Engineer: The target is a DUF2690 domain-containing protein from an unclassified Streptomyces, possibly one domain of it: VAVSRWVMVSGRGAQRIASGLRPDTITQRETATGAWVELRHSRICGTTWARMWGGRIGDRIEFVVPGRAGSAHAAEVGNAVEADTYVYTMMAVTAPGTAVRACFLPAGTDTGKRECFDGRVT

The starting binder is a 126-residue nanobody: QVQLVESGGGLVQAGDSLRLSCAASGRTSSLRTMAWFRQAPGKEREFVAAIRLRDGSTYYADSVRGRFTISKDNAKNTVNLRMNSLKSEDTAIYYCAAMHVPVRNSVIEEYQFDYWGQGTQVTVSS

The predicted pose of the binder on its target:
């Protein structure tokens, strides 16, 4: 029963995750502008992604598995509704022990305020 | 990180009232929604009531509308559920839950919430 309702979370589209098998938070950071960025992992799906909340229109997050080509995913707060919701990157398949990185890029900034942090899938 | 602790559960008779409390601690200033869910034996956890912390807007499951009232006490970082006219079908473990975004519509599902208490038992005898 607990595994029969699993759904995957993706960028702007969202699917439900069964209540007894919620993703774990690997790392959580508050950014300089007050947004929060998390690295999240689903043990059932074997996947990892980043999400943010408290962002402003134009804020972006990026998720990458360092050293894996094609693993980078990004998401942006596109409107006022999204600024009041969780914003997610696409997910990547990750085995336990995999290093992962999330970065936050505030609106209106090319590179100057980028904030990155690493985590490791457990 | 946010921790939630429920209290106030117990054994009561049908028709009685009971008040549950949920104390939030940790990084509570970032919370935007607190809610109550319940789970009866053999059933899935179901939504009971929610409150938007910034403006106080409240949302209720149809089965409890008019009987239960969710409220907040900002000074104590607590959310309360006053349960009136209790029925045997209200027997369940009641869980407090919280999330960092405001609830936006009446579709309120348990996996939207990141933080959960351990629950408090409410038993309504006939």
């Amino acid at each position: 029963v607990a595994v029969s309702r699993w759904v995957m979370v993706s960028g702007r589209g969202a699917q439900r995750i069964a209540s007894g098998l919620r993703p774990d938070t690997i790392t959580q950071r508050e950014t300089a502008t007050g947004a929060w960025v998390e690295l999240r992992h689903s043990r059932i799906c074997g996947t990892t992604w980043a999400r943010m909340w408290g962002g402003r229109i134009g804020d972006r997050i990026e998720f990458v598995v360092p050293g894996r080509a094609g693993s980078a995913h990004a998401a942006e707060v596109g409107n006022a509704v999204e600024a009041d919701t969780y914003v997610y990157t696409m997910m990547a398949v990750t085995a336990p022990g995999t290093a992962v990185r999330a970065c936050f890029l505030p609106a209106g900034t090319d590179t100057g305020k980028r904030e990155c942090f690493d985590g490791r899938v457990t | 990180q946010v921790q939630l602790v429920e209290s106030g559960g117990g054994l009561v008779q049908a028709g009685d009232s009971l008040r549950l409390s949920c104390a939030a601690s940790g990084r509570t200033s970032s919370l935007r929604t607190m809610a109550w869910f319940r789970q009866a034996p053999g059933k899935e956890r179901e939504f009971v009531a929610a409150i938007r912390l910034r403006d106080g807007s409240t949302y209720y499951a149809d089965s409890v509308r008019g009987r239960f009232t969710i409220s907040k006490d900002n000074a104590k970082n607590t959310v309360n559920l006053r349960m009136n006219s209790l029925k045997s079908e209200d027997t369940a473990i009641y869980y407090c839950a919280a999330m960092h975004v405001p609830v936006r519509n009446s579709v309120i599902e348990e996996y939207q919430f990141d933080y959960w208490g351990q629950g408090t038992q409410v038993t309504v005898s006939s």

How does it sit?

Analyst: Every structure and binding effect here is computed, not measured. Numbering runs sequentially along each chain. In the binder's CDR3, His100, Val101 and Pro102 cover target Trp53 and the Asp84 to Tyr86 loop. Binder Arg104 forms a salt bridge with target Asp84, while binder Asp114 pairs with target Arg40 and Arg51. Binder residues 109 to 111 meet target Arg16 and Ser19. CDR1 reaches target Glu30, Trp36 and Trp53, and framework Trp116 rests against target Arg22.

Engineer: Does the binder substitution Gln112Glu, in CDR3, reduce binding?

Analyst: No, it increases predicted binding, and this candidate becomes the parent, the design to build on and beat. Glutamine only grazes target Tyr86; glutamate lies against it and adds a backbone hydrogen bond. Its negative charge may also suit this arginine-rich site.

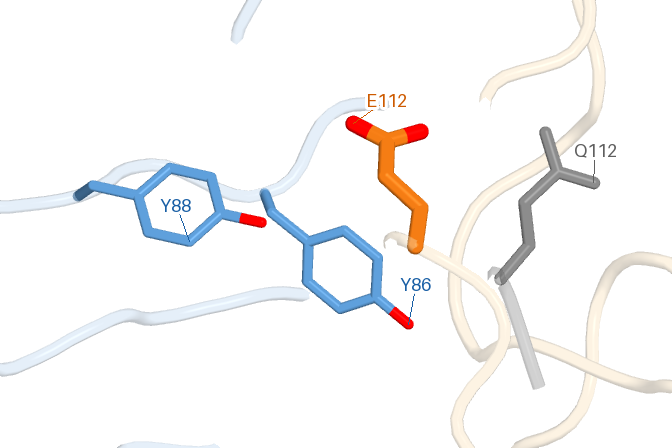
Gln112Glu beside target Tyr86 and Tyr88, with the old side chain gray, the new one orange and target residues blue. Dashes in these pictures mark polar contacts in a single prediction; the text follows the consensus of the predictions, so the two can differ.

Engineer: After Ser30Thr, Val101Leu and Arg104Leu, does the binder attach better?

Analyst: No, it is predicted to attach far less well. In the parent, CDR1's Ser30 touches target Trp53, Val101 fits the target's 84 to 86 loop, and Arg104 pairs with target Asp84. The candidate has no reliable pose, so crowding and a lost salt bridge are only possibilities.

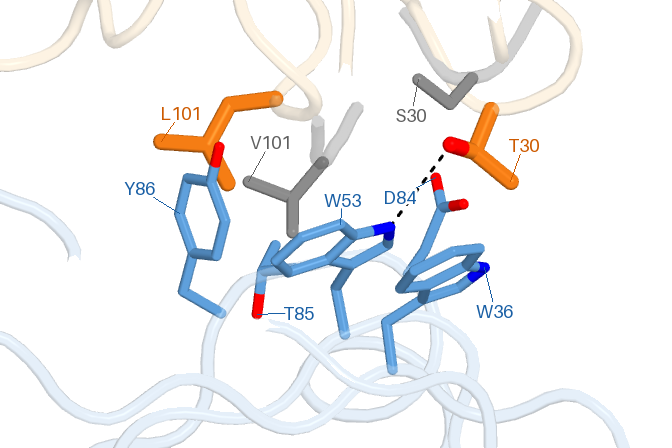
Val101Leu and Ser30Thr, with target Trp53, Asp84, Thr85 and Tyr86.

Engineer: Are Val101Trp, Glu109Phe and Asp114Lys a predicted improvement?

Analyst: No, a large step backward, with no dependable pose. Glu109 has no steady contact in this parent, but tryptophan may crowd Val101's spot, and lysine puts positive charge where Asp114 meets two target arginines.

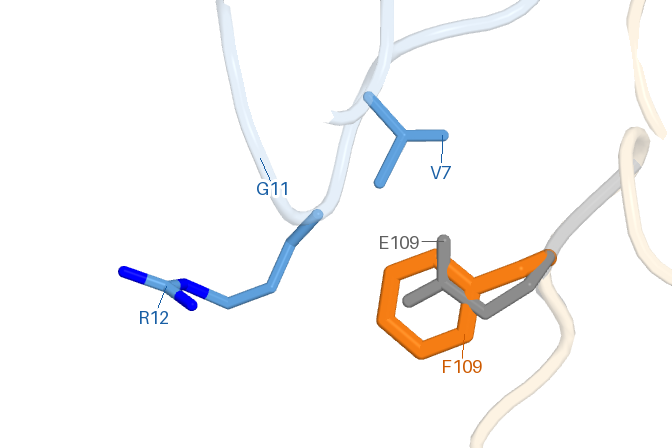
Glu109Phe laid onto the earlier design's pose, with target Val7, Gly11 and Arg12.

Engineer: Where does Asp114Trp alone land relative to the parent?

Analyst: Far below it in the predictions, and its placement is uncertain. Aspartate bridges target Arg40 and Arg51 and hydrogen-bonds to target Tyr86. A bulky ring probably fits that polar cluster poorly.

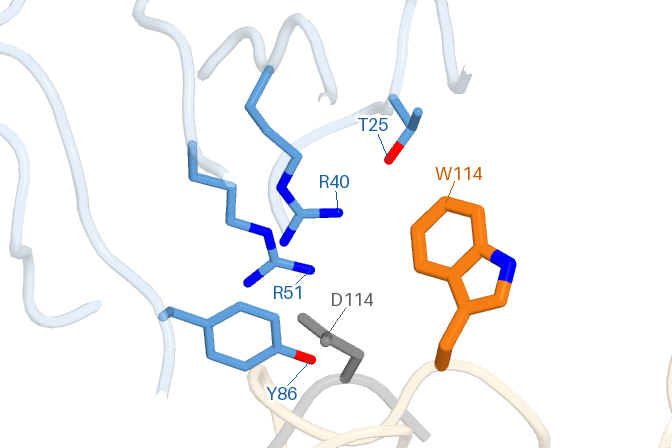
Asp114Trp, with target Arg40, Arg51 and Tyr86.

Engineer: Is binding lower or higher after Ser30Arg, Ser106Gly and Glu110Asp?

Analyst: Neither; predicted binding is essentially the same, so the parent stays. Arg30 keeps target Trp53 and adds bonds to target Glu30 and Gly34's backbone. Position 106 stays free, and 110, previously free, brushes target Ser19 and Arg22. The pose shifts, pairing binder Glu112 with target Arg12 but separating binder Trp116 from target Arg22, so gains and losses may cancel.

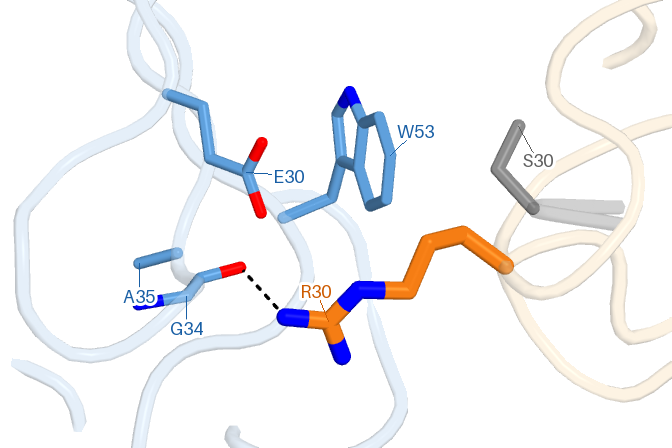
Ser30Arg, with target Glu30, Gly34 and Trp53.

Engineer: Would Ser30Arg, Glu110Leu and Asp114Asn tighten or loosen the grip?

Analyst: Loosen it, the prediction says, with no clear pose. Neutral asparagine cannot keep Asp114's salt bridges, a plausible cost, though the substitutions beside target Trp53 and at the unengaged position 110 could contribute.

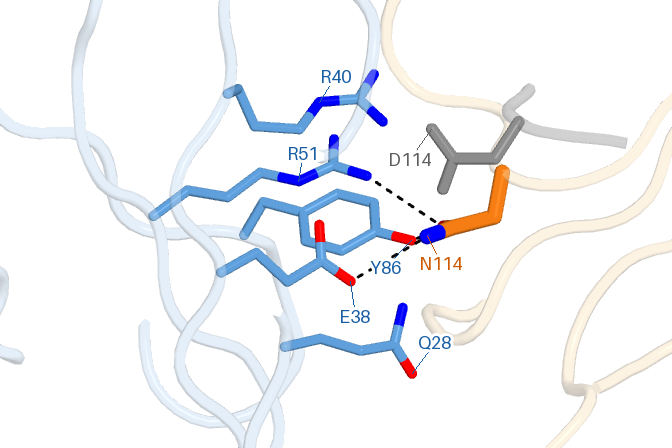
Asp114Asn, with target Arg40, Arg51 and Tyr86.

Engineer: Does Glu110Asp alone reduce binding?

Analyst: No, modelled binding holds, and the parent stays. The shorter acid skims target Ser19, where glutamate has no steady partner. In a shifted pose, binder Tyr111 gains a hydrogen bond to target Arg16, while binder Glu112 loses its contacts with target Tyr86.

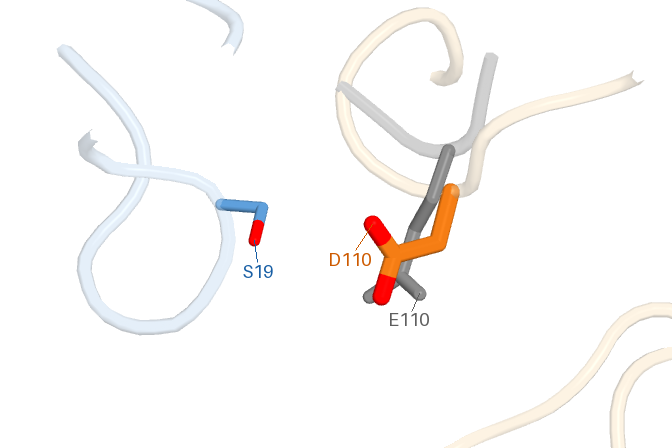
Glu110Asp beside target Ser19, with the old binder laid onto the new pose.

Engineer: Does the binder attach better after Glu112Met?

Analyst: No, it is expected to attach less well. Methionine hardly reaches target Tyr86, losing glutamate's packing and backbone hydrogen bond. Both neutral residues tried here trail glutamate, which suggests the charge helps.

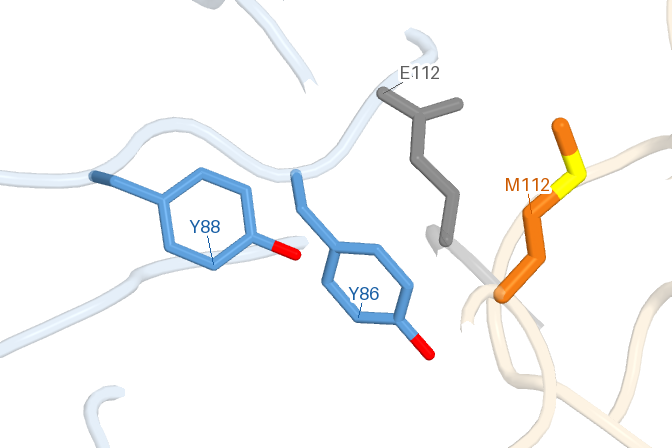
Glu112Met, with target Tyr86 and Tyr88.

Engineer: Is Tyr115His, at the end of CDR3, predicted to improve on the parent?

Analyst: No, it is roughly equal and is not kept. A faint contact with target Gln28 disappears and the pose shifts, so that contact seems to matter little.

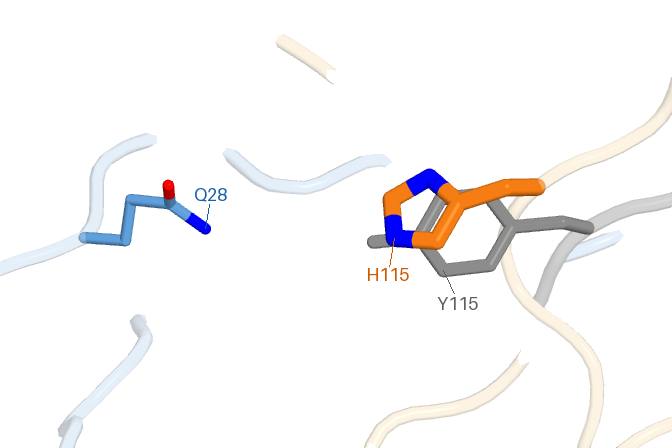
Tyr115His, with target Gln28.

Engineer: Where does Met99Ile, early in CDR3, land?

Analyst: Below the parent in predicted binding. Methionine only brushes target Tyr86, and the candidate cannot be placed reliably, so contacts do not explain the drop.

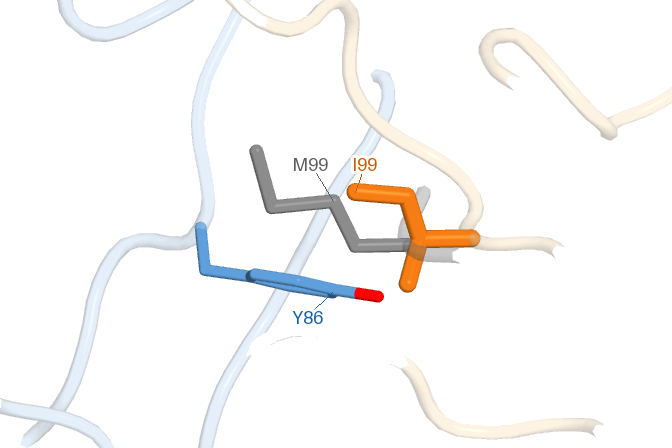
Met99Ile, with target Tyr86.

Engineer: Is binding lower or higher after His100Tyr, Arg104Lys and Tyr111Pro?

Analyst: Essentially the same, as computed, so the parent stands. Tyr100 preserves histidine's contacts with target Trp53 and Tyr86, and Lys104 touches target Asp84 without the salt bridge. Pro111 trades light contact with target Ile17 and Tyr88 for Gln15 and Arg16. As the pose shifts, binder Glu112 gains target Arg12 and binder Ser30 leaves target Trp53.

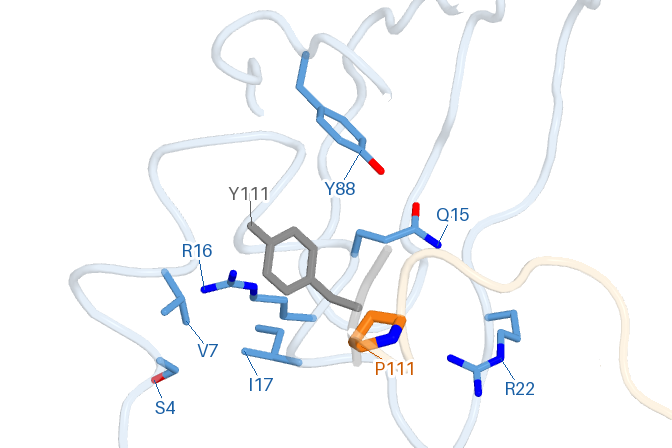
Tyr111Pro, with target Gln15, Arg16, Ile17 and Tyr88.

Engineer: Would His100Arg tighten or loosen the grip?

Analyst: It is predicted to loosen it greatly, leaving no trustworthy pose. Histidine and tyrosine both lay a ring against target Trp53 and Tyr86; a long, charged arginine probably cannot match that fit.

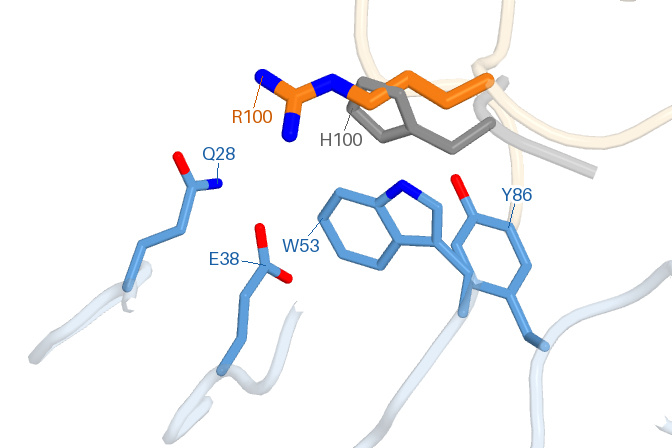
His100Arg, with target Trp53 and Tyr86.

Engineer: Do Val101Tyr, Pro102Ser and Tyr111Met reduce binding?

Analyst: Yes, predicted binding falls, and the pose is unresolved. Val101 and Pro102 sit on the target loop around Asp84, while Tyr111 grazes target Ile17 and Tyr88. Extra bulk or lost proline rigidity could hurt, but neither is isolated.

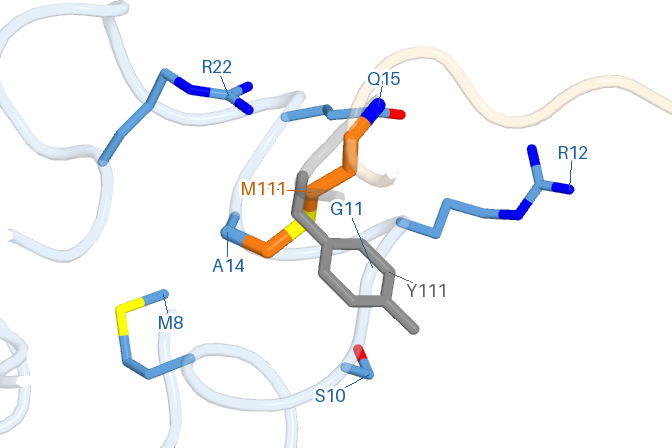
Tyr111Met, with target Met8, Arg12, Gln15 and Arg22.

Engineer: After Glu110Asp, Tyr111Phe and Asp114Thr, does the binder attach better?

Analyst: Yes, far better in the prediction, and this becomes the parent. Lacking tyrosine's hydroxyl, Phe111 nestles against target Ile17, Pro23 and Tyr88. Thr114 gives up the salt bridges but hydrogen-bonds to target Arg51 and Tyr86. Binder Phe111 and Phe113 gain backbone hydrogen bonds to target Arg40, binder Glu112 moves its backbone bond from target Tyr86 to Arg51, and binder Met99 settles against Tyr86.

Asp110 only skims target Ser19 and Gly20 and is neutral in effect alone, so the other substitutions probably matter more, though they cannot be separated. The salt bridges at 114 appear dispensable in this combination.

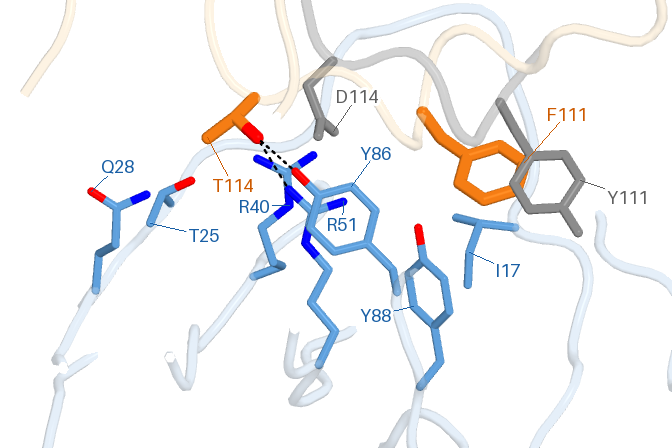
Tyr111Phe and Asp114Thr, with target Ile17, Arg40, Arg51, Tyr86 and Tyr88.

Engineer: Are Glu109Trp, Asp110Pro and Phe111Leu predicted to improve on that parent?

Analyst: No, a step backward. Position 109, previously free, now grazes target Arg5, Val9 and Arg12, and Pro110 meets target Gln15. Leu111 keeps target Pro23 and Arg40 but loses Ile17 and Tyr88, suggesting that it underfills the hydrophobic patch.

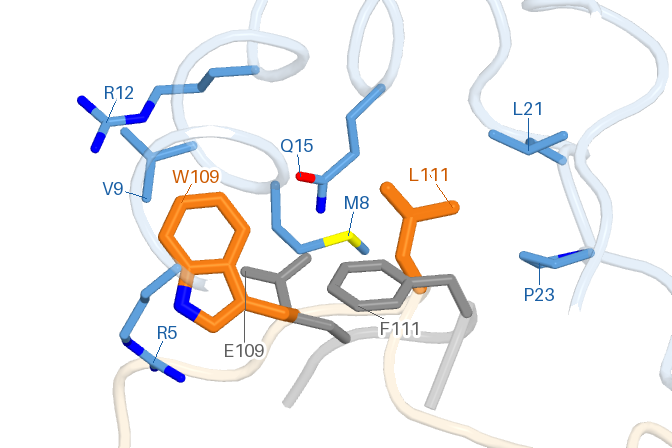
Phe111Leu and Glu109Trp, with target Arg5, Val9, Arg12 and Pro23.

Engineer: Where does a candidate with Val101Ile, Phe111Arg and Phe113Leu land?

Analyst: Far below the parent, as modelled. Ile101 retains target Thr85 and Tyr86, and Leu113 the backbone bond to target Arg40. Arg111 picks up target Ser4 but loses Ile17 and Tyr88, and binder Ser30 and Glu112 also shed contacts. Charge on a hydrophobic patch is a plausible cause, though not isolated.

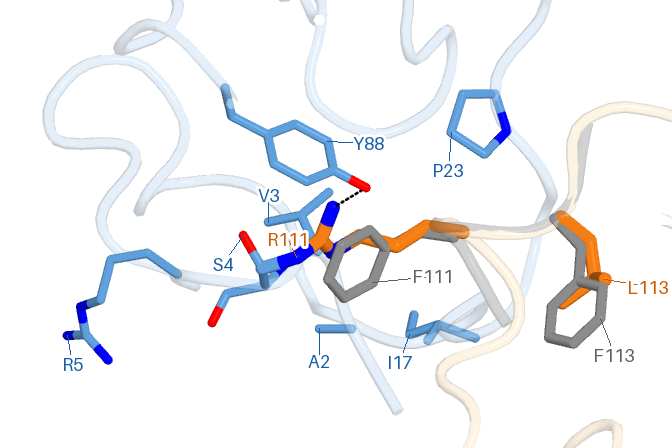
Phe111Arg and Phe113Leu, with target Ser4, Ile17, Pro23 and Tyr88.

Engineer: Is binding lower or higher after Ser30Ile, Asp110Lys and Glu112Met?

Analyst: It is predicted to be much lower. Ile30 leaves target Trp53, and Lys110 still only brushes target Ser19. Met112 keeps target Arg51 and Tyr86 but loses the hydrogen bond to Tyr88. Binder His100 gains contact with target Tyr86, yet removing two acids near an arginine-rich surface may outweigh that.

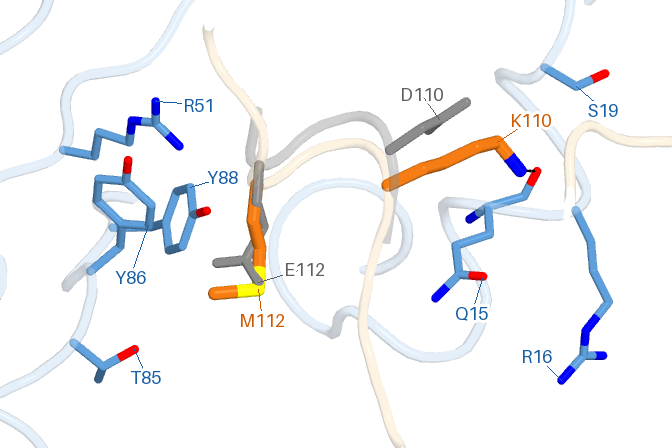
Glu112Met and Asp110Lys, with target Ser19, Arg51, Tyr86 and Tyr88.

Engineer: Which design is best overall?

Analyst: The one carrying Gln112Glu, Glu110Asp, Tyr111Phe and Asp114Thr, predicted to bind far better than the start, with a confidently modelled interface: QVQLVESGGGLVQAGDSLRLSCAASGRTSSLRTMAWFRQAPGKEREFVAAIRLRDGSTYYADSVRGRFTISKDNAKNTVNLRMNSLKSEDTAIYYCAAMHVPVRNSVIEDFEFTYWGQGTQVTVSS

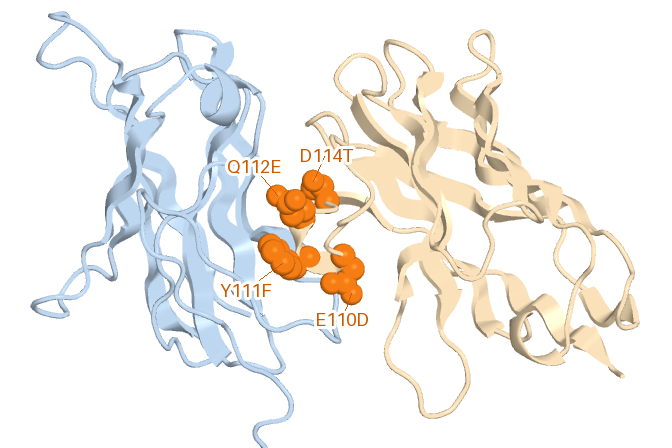
The whole final complex, target pale blue and binder pale orange, with side chains that differ from the start as orange spheres.

Engineer: What does this target want from a binder?

Analyst: The predictions favor an interface carried by CDR3, with backbone hydrogen bonds from binder residues 111 to 113 to target Arg40 and Arg51. They favor phenylalanine at 111 against target Ile17, Pro23 and Tyr88, together with a small, hydrogen-bonding threonine at 114. They also favor glutamate at 112 beside target Tyr86 and Tyr88, a ring at 100 against target Trp53, and keeping Met99 and probably the compact Val101 and Pro102.

They disfavor isoleucine at 99, arginine at 100, methionine at 112 and tryptophan at 114. Combined substitutions also warn, less firmly, against leucine or arginine at 111, lysine or asparagine at 114, and extra bulk at 101.